Substitutions in a minibinder against a Candida albicans SET domain

The target is the SET domain of the Candida albicans histone-lysine N-methyltransferase specific for H3 lysine-36.

Target sequence: SKVKVIQTELKGYGLIAEQDIEENQFIYEYIGEVIDEISFRQRMIEYDLRHLKHFYFMMLSNDSFIDATEKGSLGRFINHSCNPNAFVDKWHVGDRLRMGIFAKRKISRGEEITFDYN

Starting design, a 92-residue minibinder: SELEKLEKAVKKYDPDPEEVEKALKKLLKEVKKSKNKDEEIKDLEKYIKKIRKIPSKSPRNRLLRLQIKAEIEAFIYKQRGPGILYKFIRDN

This is the structural model for those sequences.
């Protein structure tokens, strides 16, 4: 595997490279439950009512979102940086549109993988 | 940007309706200066009308505040586009 989850000193998690990753190389898929906008709004309300402290959404298209809160993978552990070494972009898995995480520049083994959440 | 200011106001656990309305109005003024933004203008005017109907920040109106919050957050996602990660960390 190109990546490994680590636990940081600040009670959070992060994702590190297990090997050198070259610029523009595919790192991992941002996996989660694909839902529509109505479901997205309903889940936002539900998570607020449950006082859930951490939840993860990414817009996939105008009408669809990825909810990685409970049915997600390692991609949800990637932290924010204003000077990131990775980016997300649309990616096809068969006929389905998904989100891939790609290296913005060369990432050395042991380096934390980050992208700009904005 | 005015979108960033709106996002900060609405991301709070229980946003202040007055703060959110103020941010919506500022964003509306900014968006009106652009071409081909008729849908966004219509949406922002709708959100302003809805939030004005919530007369106070009280427990009784909490569900209404959450409903409009979710609509505004969906709008913000659409403005930022596909691939923008929203990681919510509750601001207590």
């Amino acid at each position: 595997s190109k990546v490994k989850v680590i636990q940081t000193e600040l009670k959070g998690y992060g994702l590190i490279a297990e090997q050198d990753i070259e610029e523009n190389q595919f790192i991992y898929e941002y996996i989660g439950e694909v839902i529509d906008e109505i479901s997205f709004r309903q889940r936002m309300i539900e998570y607020d009512l449950r006082h859930l402290k951490h939840f993860y959404f990414m817009m996939l298209s105008n009408d669809s979102f990825i909810d990685a809160t409970e049915k997600g993978s390692l991609g949800r552990f990637i932290n924010h940086s204003c000077n990131p070494n990775a980016f997300v972009d649309k990616w096809h898995v068969g006929d389905r549109l998904r989100m891939g995480i790609f290296a913005k520049r060369k990432i050395s083994r042991g380096e934390e993988i980050t992208f700009d959440y904005n | 940007s005015e979108l960033e200011k709106l996002e900060k106001a609405v991301k709070k656990y229980d946003p202040d309706p007055e703060e959110v309305e103020k941010a919506l109005k500022k964003l509306l003024k900014e968006v009106k200066k652009s071409k081909n933004k008729d849908e966004e203008i219509k949406d922002l005017e709708k959100y302003i009308k809805k939030i004005r109907k919530i007369p106070s920040k009280s427990p009784r109106n909490r569900l209404l505040r959450l409903q409009i919050k979710a609509e505004i957050e969906a709008f913000i996602y659409k403005q930022r586009g596909p691939g923008i990660l929203y990681k919510f960390i509750r601001d207590n």

The site combines a target helix, which presents Glu37, Phe40, Arg41, Met44, Ile45 and Asp48, with a strand running from His54 through Met59. The binder lays its fourth helix against the target helix and pairs its own strand, residues 83 to 89, with the target strand. All structures and binding changes here are computed, not measured in the lab. Each step modifies the best design so far, called the reference, and is compared with it.

Step 1. Changing tyrosine 77 to phenylalanine is predicted to be harmless but no help, so the reference stands. In the binder's fourth helix, either ring sits against target Phe40, Phe57, Met58, Met59 and Phe65. Removing the hydroxyl costs a hydrogen bond to the Phe57 backbone, which apparently contributes little.

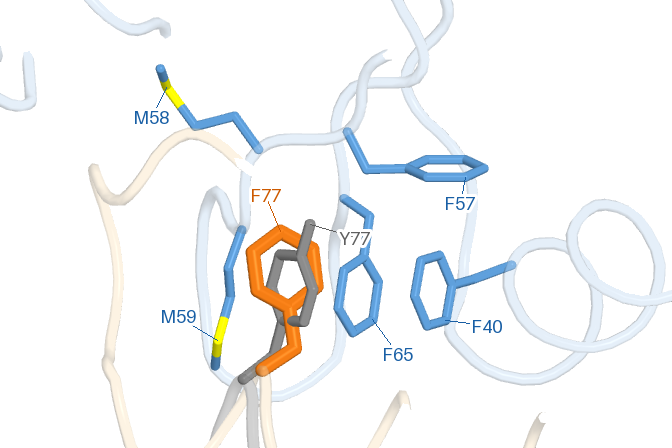
Tyrosine 77 (gray) to phenylalanine (orange), with target Phe40, Phe57, Met58, Met59 and Phe65 in blue. Dashes in these pictures mark polar contacts in a single prediction; the text goes by what most predictions agree on, which may be fewer bonds.

Step 2. Glutamate 73 to alanine ranks better and gives a new reference. This helix position trades contact with target Met44 for Phe40, and binder Ile84 gains a backbone hydrogen bond to target Met59. A small nonpolar side chain probably suits these hydrophobic neighbors better than a carboxylate, which is costly to shield from water.

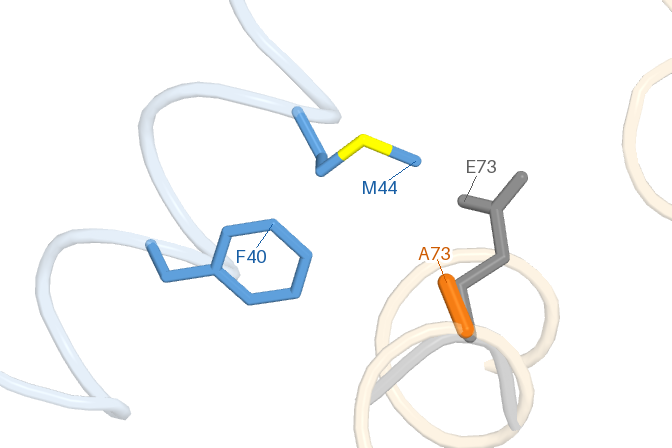
Glutamate 73 to alanine, beside target Phe40 and Met44.

Step 3. Tyrosine 77 to methionine is predicted to stabilize the complex and is carried forward. Methionine keeps the contacts with target Phe40, Phe57, Met59 and Phe65 and reaches Met58, which tyrosine misses in the current reference. Its flexible chain may fit this hydrophobic pocket well enough to outweigh the lost hydrogen bond.

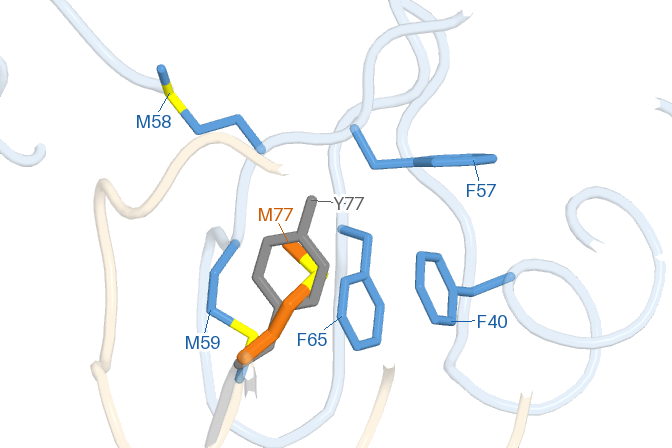
Tyrosine 77 to methionine, among target Phe40, Phe57, Met58, Met59 and Phe65.

Step 4. Leucine 63 to tyrosine leaves the ranking about the same and is not kept. From the fourth helix, leucine only grazes target Ile45, whereas tyrosine rests against it. The added contact seems to be worth little.

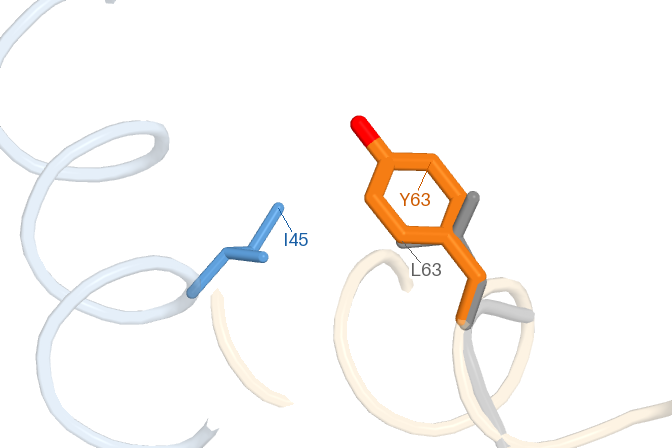
Leucine 63 to tyrosine, near target Ile45.

Step 5. Glutamate 71 to lysine together with methionine 77 to phenylalanine is a predicted loss, and both are dropped. Lysine brings a positive charge close to target Arg41, which glutamate hardly contacts. Phenylalanine meets the same pocket residues as methionine, but with a rigid ring. Repulsion, poorer fit or both could be responsible.

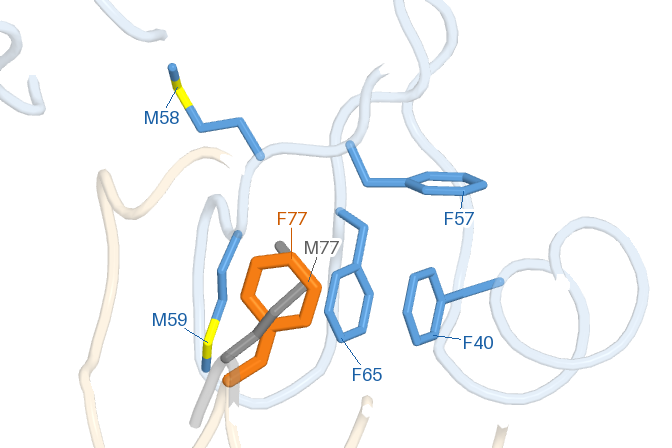
Methionine 77 to phenylalanine, among target Phe40, Phe57, Met58, Met59 and Phe65.

Step 6. Isoleucine 84 to methionine is superior by the score and enters the reference. This strand residue keeps its backbone hydrogen bond to target Met59 but loses touch with Asn118. Binder Tyr86 gains contact with target Phe55 while other interactions disappear, so the contacts do not readily explain the gain.

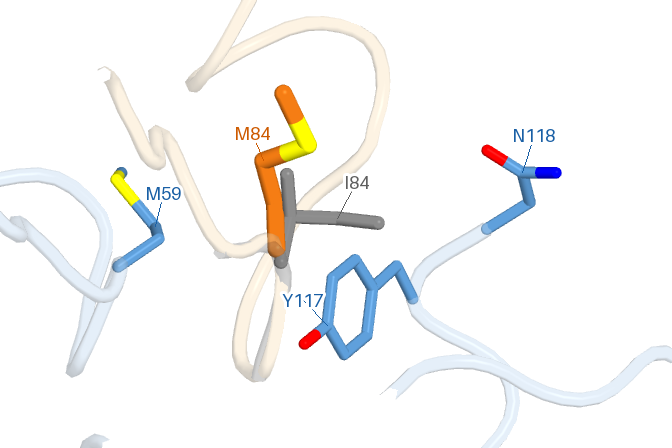
Isoleucine 84 to methionine, with target Met59, Tyr117 and Asn118.

Step 7. Combining leucine 66 to arginine with proline 82 to leucine ranks far worse, and neither is kept. On the binder helix, Leu66 lies against target Ile45, Asp48 and Leu49, whereas arginine retains only Leu49. In the loop before the binder strand, Leu82 adds target Met99 to proline's contacts with Leu60 and Lys90. Lost hydrophobic packing at 66 is a plausible cause, but so is losing proline's restraint on the loop.

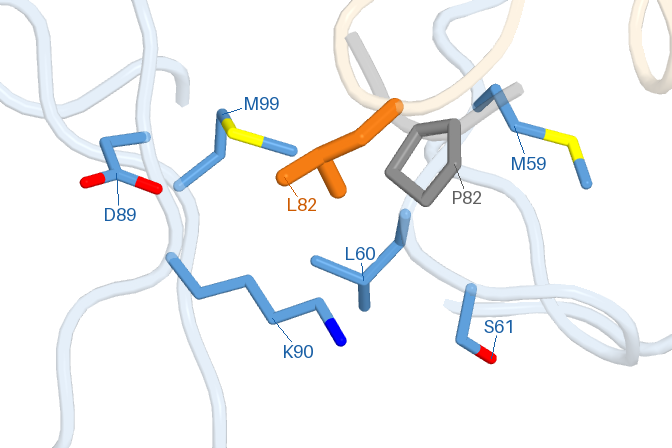
Proline 82 to leucine, with target residues including Leu60, Lys90 and Met99.

Step 8. Glutamine 67 to lysine is predicted to be neutral, leaving the reference unchanged. Both side chains reach from the helix to target Ile45, presumably through their methylene groups.

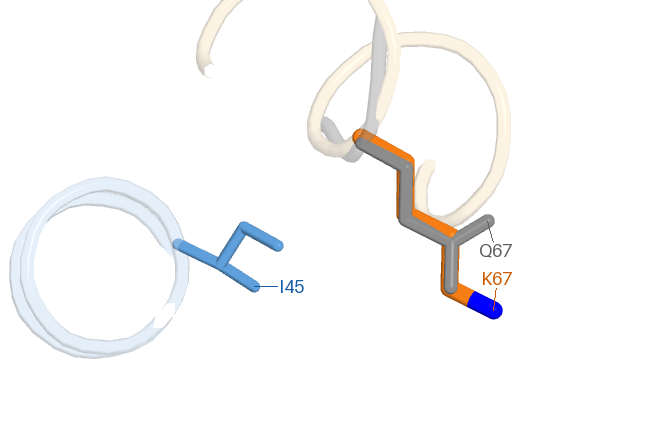
Glutamine 67 to lysine, beside target Ile45.

Step 9. Glycine 83 to leucine is predicted to destabilize the complex and is discarded. This first residue of the binder strand keeps its backbone hydrogen bond to target Met59 and adds contacts with Val88 and Met99, while binder Pro82 loses contact with target Lys90. Glycine's small size or backbone freedom may matter more than the extra packing.

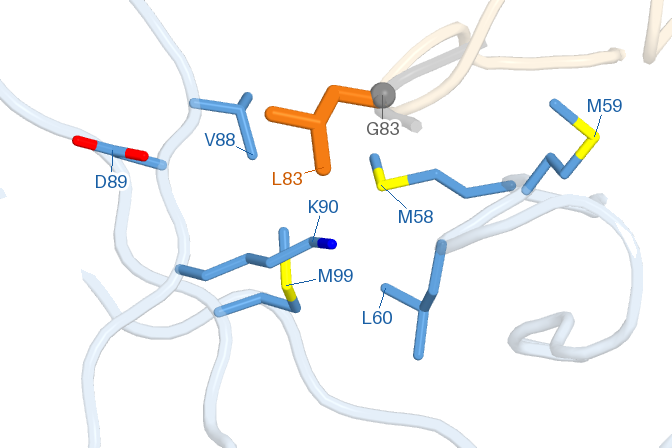
Glycine 83 to leucine, with target residues including Met59, Val88 and Met99.

Step 10. Arginine 90 to tyrosine ranks about level with the reference and is not adopted. In the loop after the binder strand, either residue leans on target Lys53 and forms a backbone hydrogen bond with it. That bond needs no particular side chain, which may explain the tolerance.

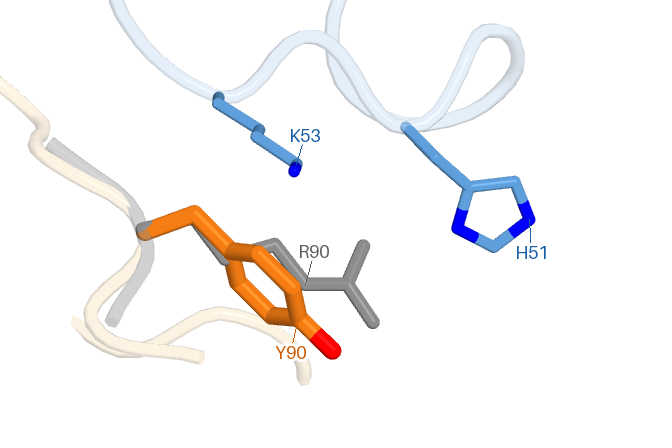
Arginine 90 to tyrosine, near target His51 and Lys53.

Step 11. Glutamine 67 to methionine is inferior by the score, so glutamine stays. Methionine touches target Ile45 just as glutamine and lysine do, and the contacts offer no clear cause. A polar tip may be preferable here.

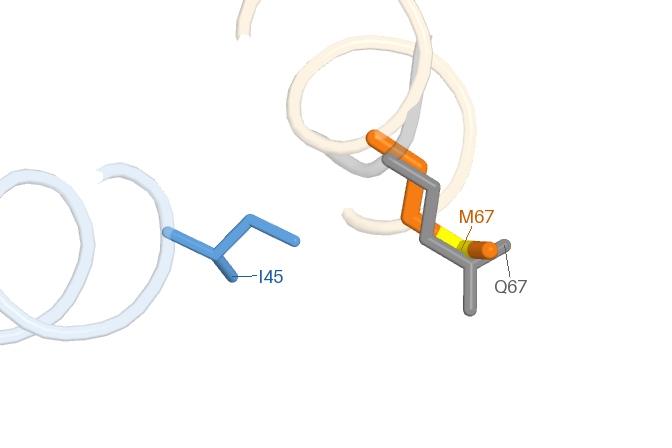
Glutamine 67 to methionine, beside target Ile45.

Step 12. Glutamate 71 to glutamine makes little predicted difference and is set aside. Both residues only brush target Arg41, suggesting that the binder's negative charge here adds little.

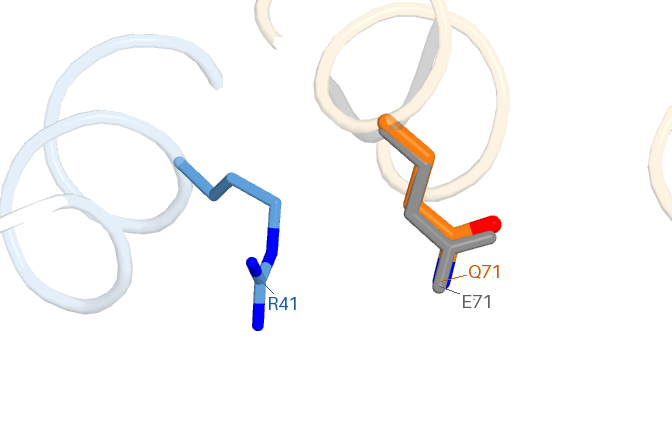
Glutamate 71 to glutamine, near target Arg41.

Step 13. Methionine 77 to valine produces a large predicted loss, and methionine remains. Valine still meets target Met59 and Phe65 but no longer reaches Phe40, Phe57 or Met58. It probably leaves the pocket underfilled, and its branched side chain is also less suited to a helix.

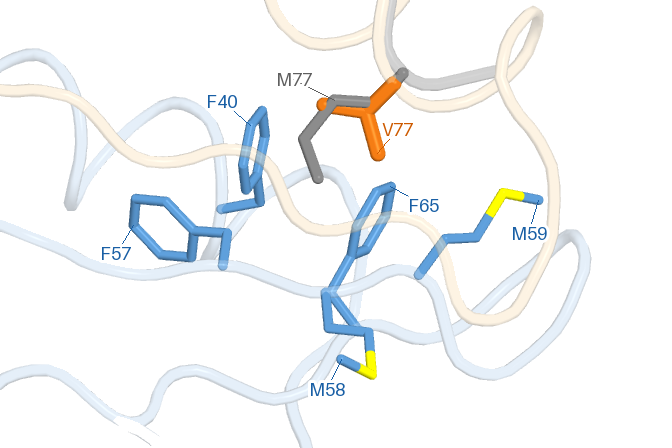
Methionine 77 to valine, with target Phe40, Phe57, Met58, Met59 and Phe65.

Step 14. Arginine 80 to methionine is predicted to be harmful and is not kept. Near the end of the fourth helix, neither side chain makes much contact with target Asn118. The binder shifts, however: its Tyr13 leaves target His51, and its Ala73 moves from target Phe40 to Met44. The loss may reflect this repositioning, despite a new salt bridge between binder Glu71 and target Arg41.

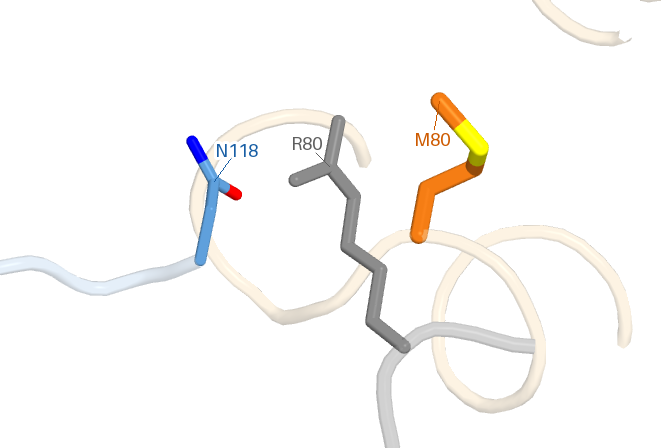
Arginine 80 to methionine, near target Asn118.

Step 15. Tyrosine 13 to proline with methionine 84 to threonine is a predicted gain, and both join the reference. Loop residue 13 gives up its hydrogen bond and packing with target His51 and now just skims Asp48. Thr84 keeps the backbone bond to target Met59 and adds a hydrogen bond to Asn118. Binder Arg80 also bonds to Asn118, and binder Arg62 to the backbone of target Asp48. Threonine suits both a strand and a polar neighbor, but neither substitution can be credited alone.

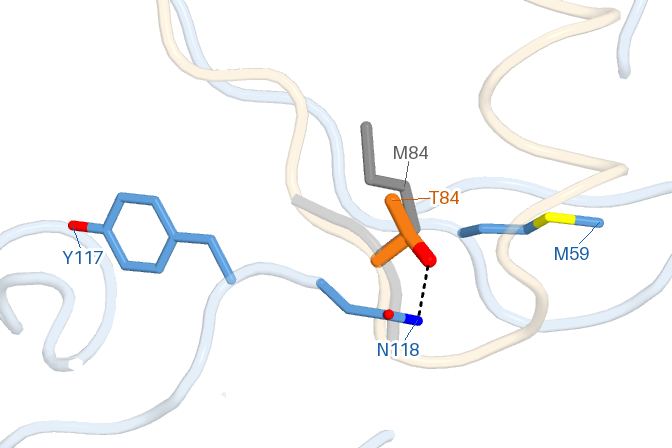
Methionine 84 to threonine, with target Met59, Tyr117 and Asn118.

Step 16. Lysine 78 to tyrosine with proline 82 to valine is predicted to destabilize the complex greatly, so the reference holds. On the helix, tyrosine replaces the salt bridge to target Glu37 with a hydrogen bond and adds contact with Phe65. Valine presses on target Leu60 and Lys90, where proline makes little contact, and binder Arg80 loses its backbone hydrogen bond to target Asn118. The missing charge pair, an altered loop or both may account for the result.

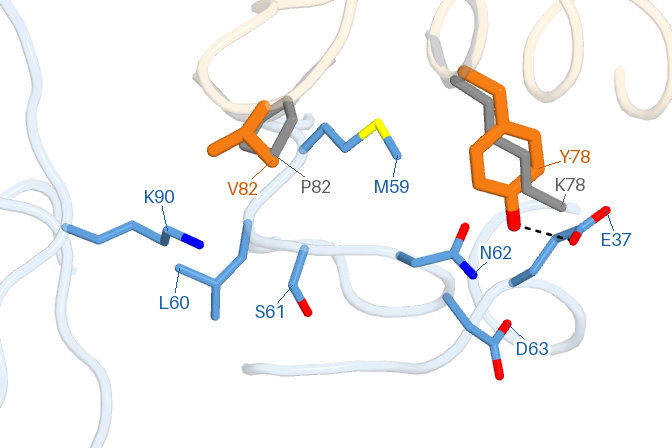
Lysine 78 to tyrosine and proline 82 to valine, with target residues including Glu37, Met59, Leu60 and Lys90.

The best design is the reference from step 15, which ranks far better than the start and has a confidently predicted interface. It carries tyrosine 13 to proline, glutamate 73 to alanine, tyrosine 77 to methionine and isoleucine 84 to threonine.

Final sequence: SELEKLEKAVKKPDPDPEEVEKALKKLLKEVKKSKNKDEEIKDLEKYIKKIRKIPSKSPRNRLLRLQIKAEIAAFIMKQRGPGTLYKFIRDN

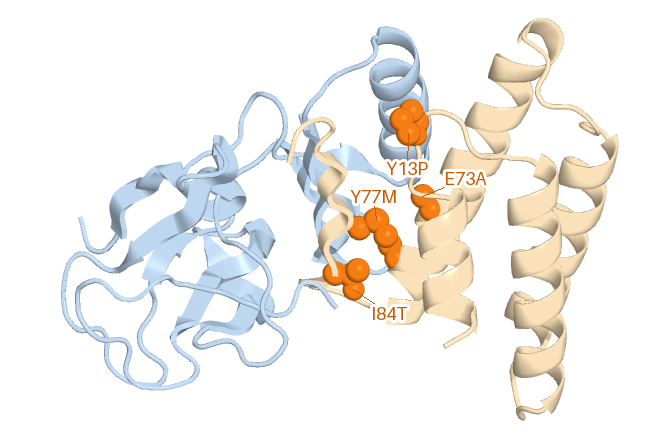
The final complex, with the target pale blue, the binder pale orange and side chains that differ from the start as orange spheres.

Along the binder helix, the predictions favor a long, flexible hydrophobic residue at 77 to fill the target pocket of Phe40, Phe57, Met58, Met59 and Phe65. Methionine does best among those tried, and short valine is one to avoid. Nearby, position 73 favors small, nonpolar alanine over glutamate. Binder Leu66 covers target Ile45 and Leu49, while binder Lys69 and Lys78 pair with target Asp48 and Glu37, respectively.

Along the binder strand, the predictions favor backbone pairing with target Phe55, Phe57 and Met59, with glycine at 83 and binder Leu85 and Tyr86 supplying hydrophobic contacts. Threonine at 84, tested only alongside Pro13, offers a polar partner to target Asn118. Binder positions 63 and 90 tolerate tyrosine, 67 lysine and 71 glutamine, all without gain. The predictions disfavor leucine at 83 and methionine at 67 or 80. Paired substitutions also caution, less conclusively, against a positive charge at 71 and against replacing binder Leu66, Lys78 or Pro82.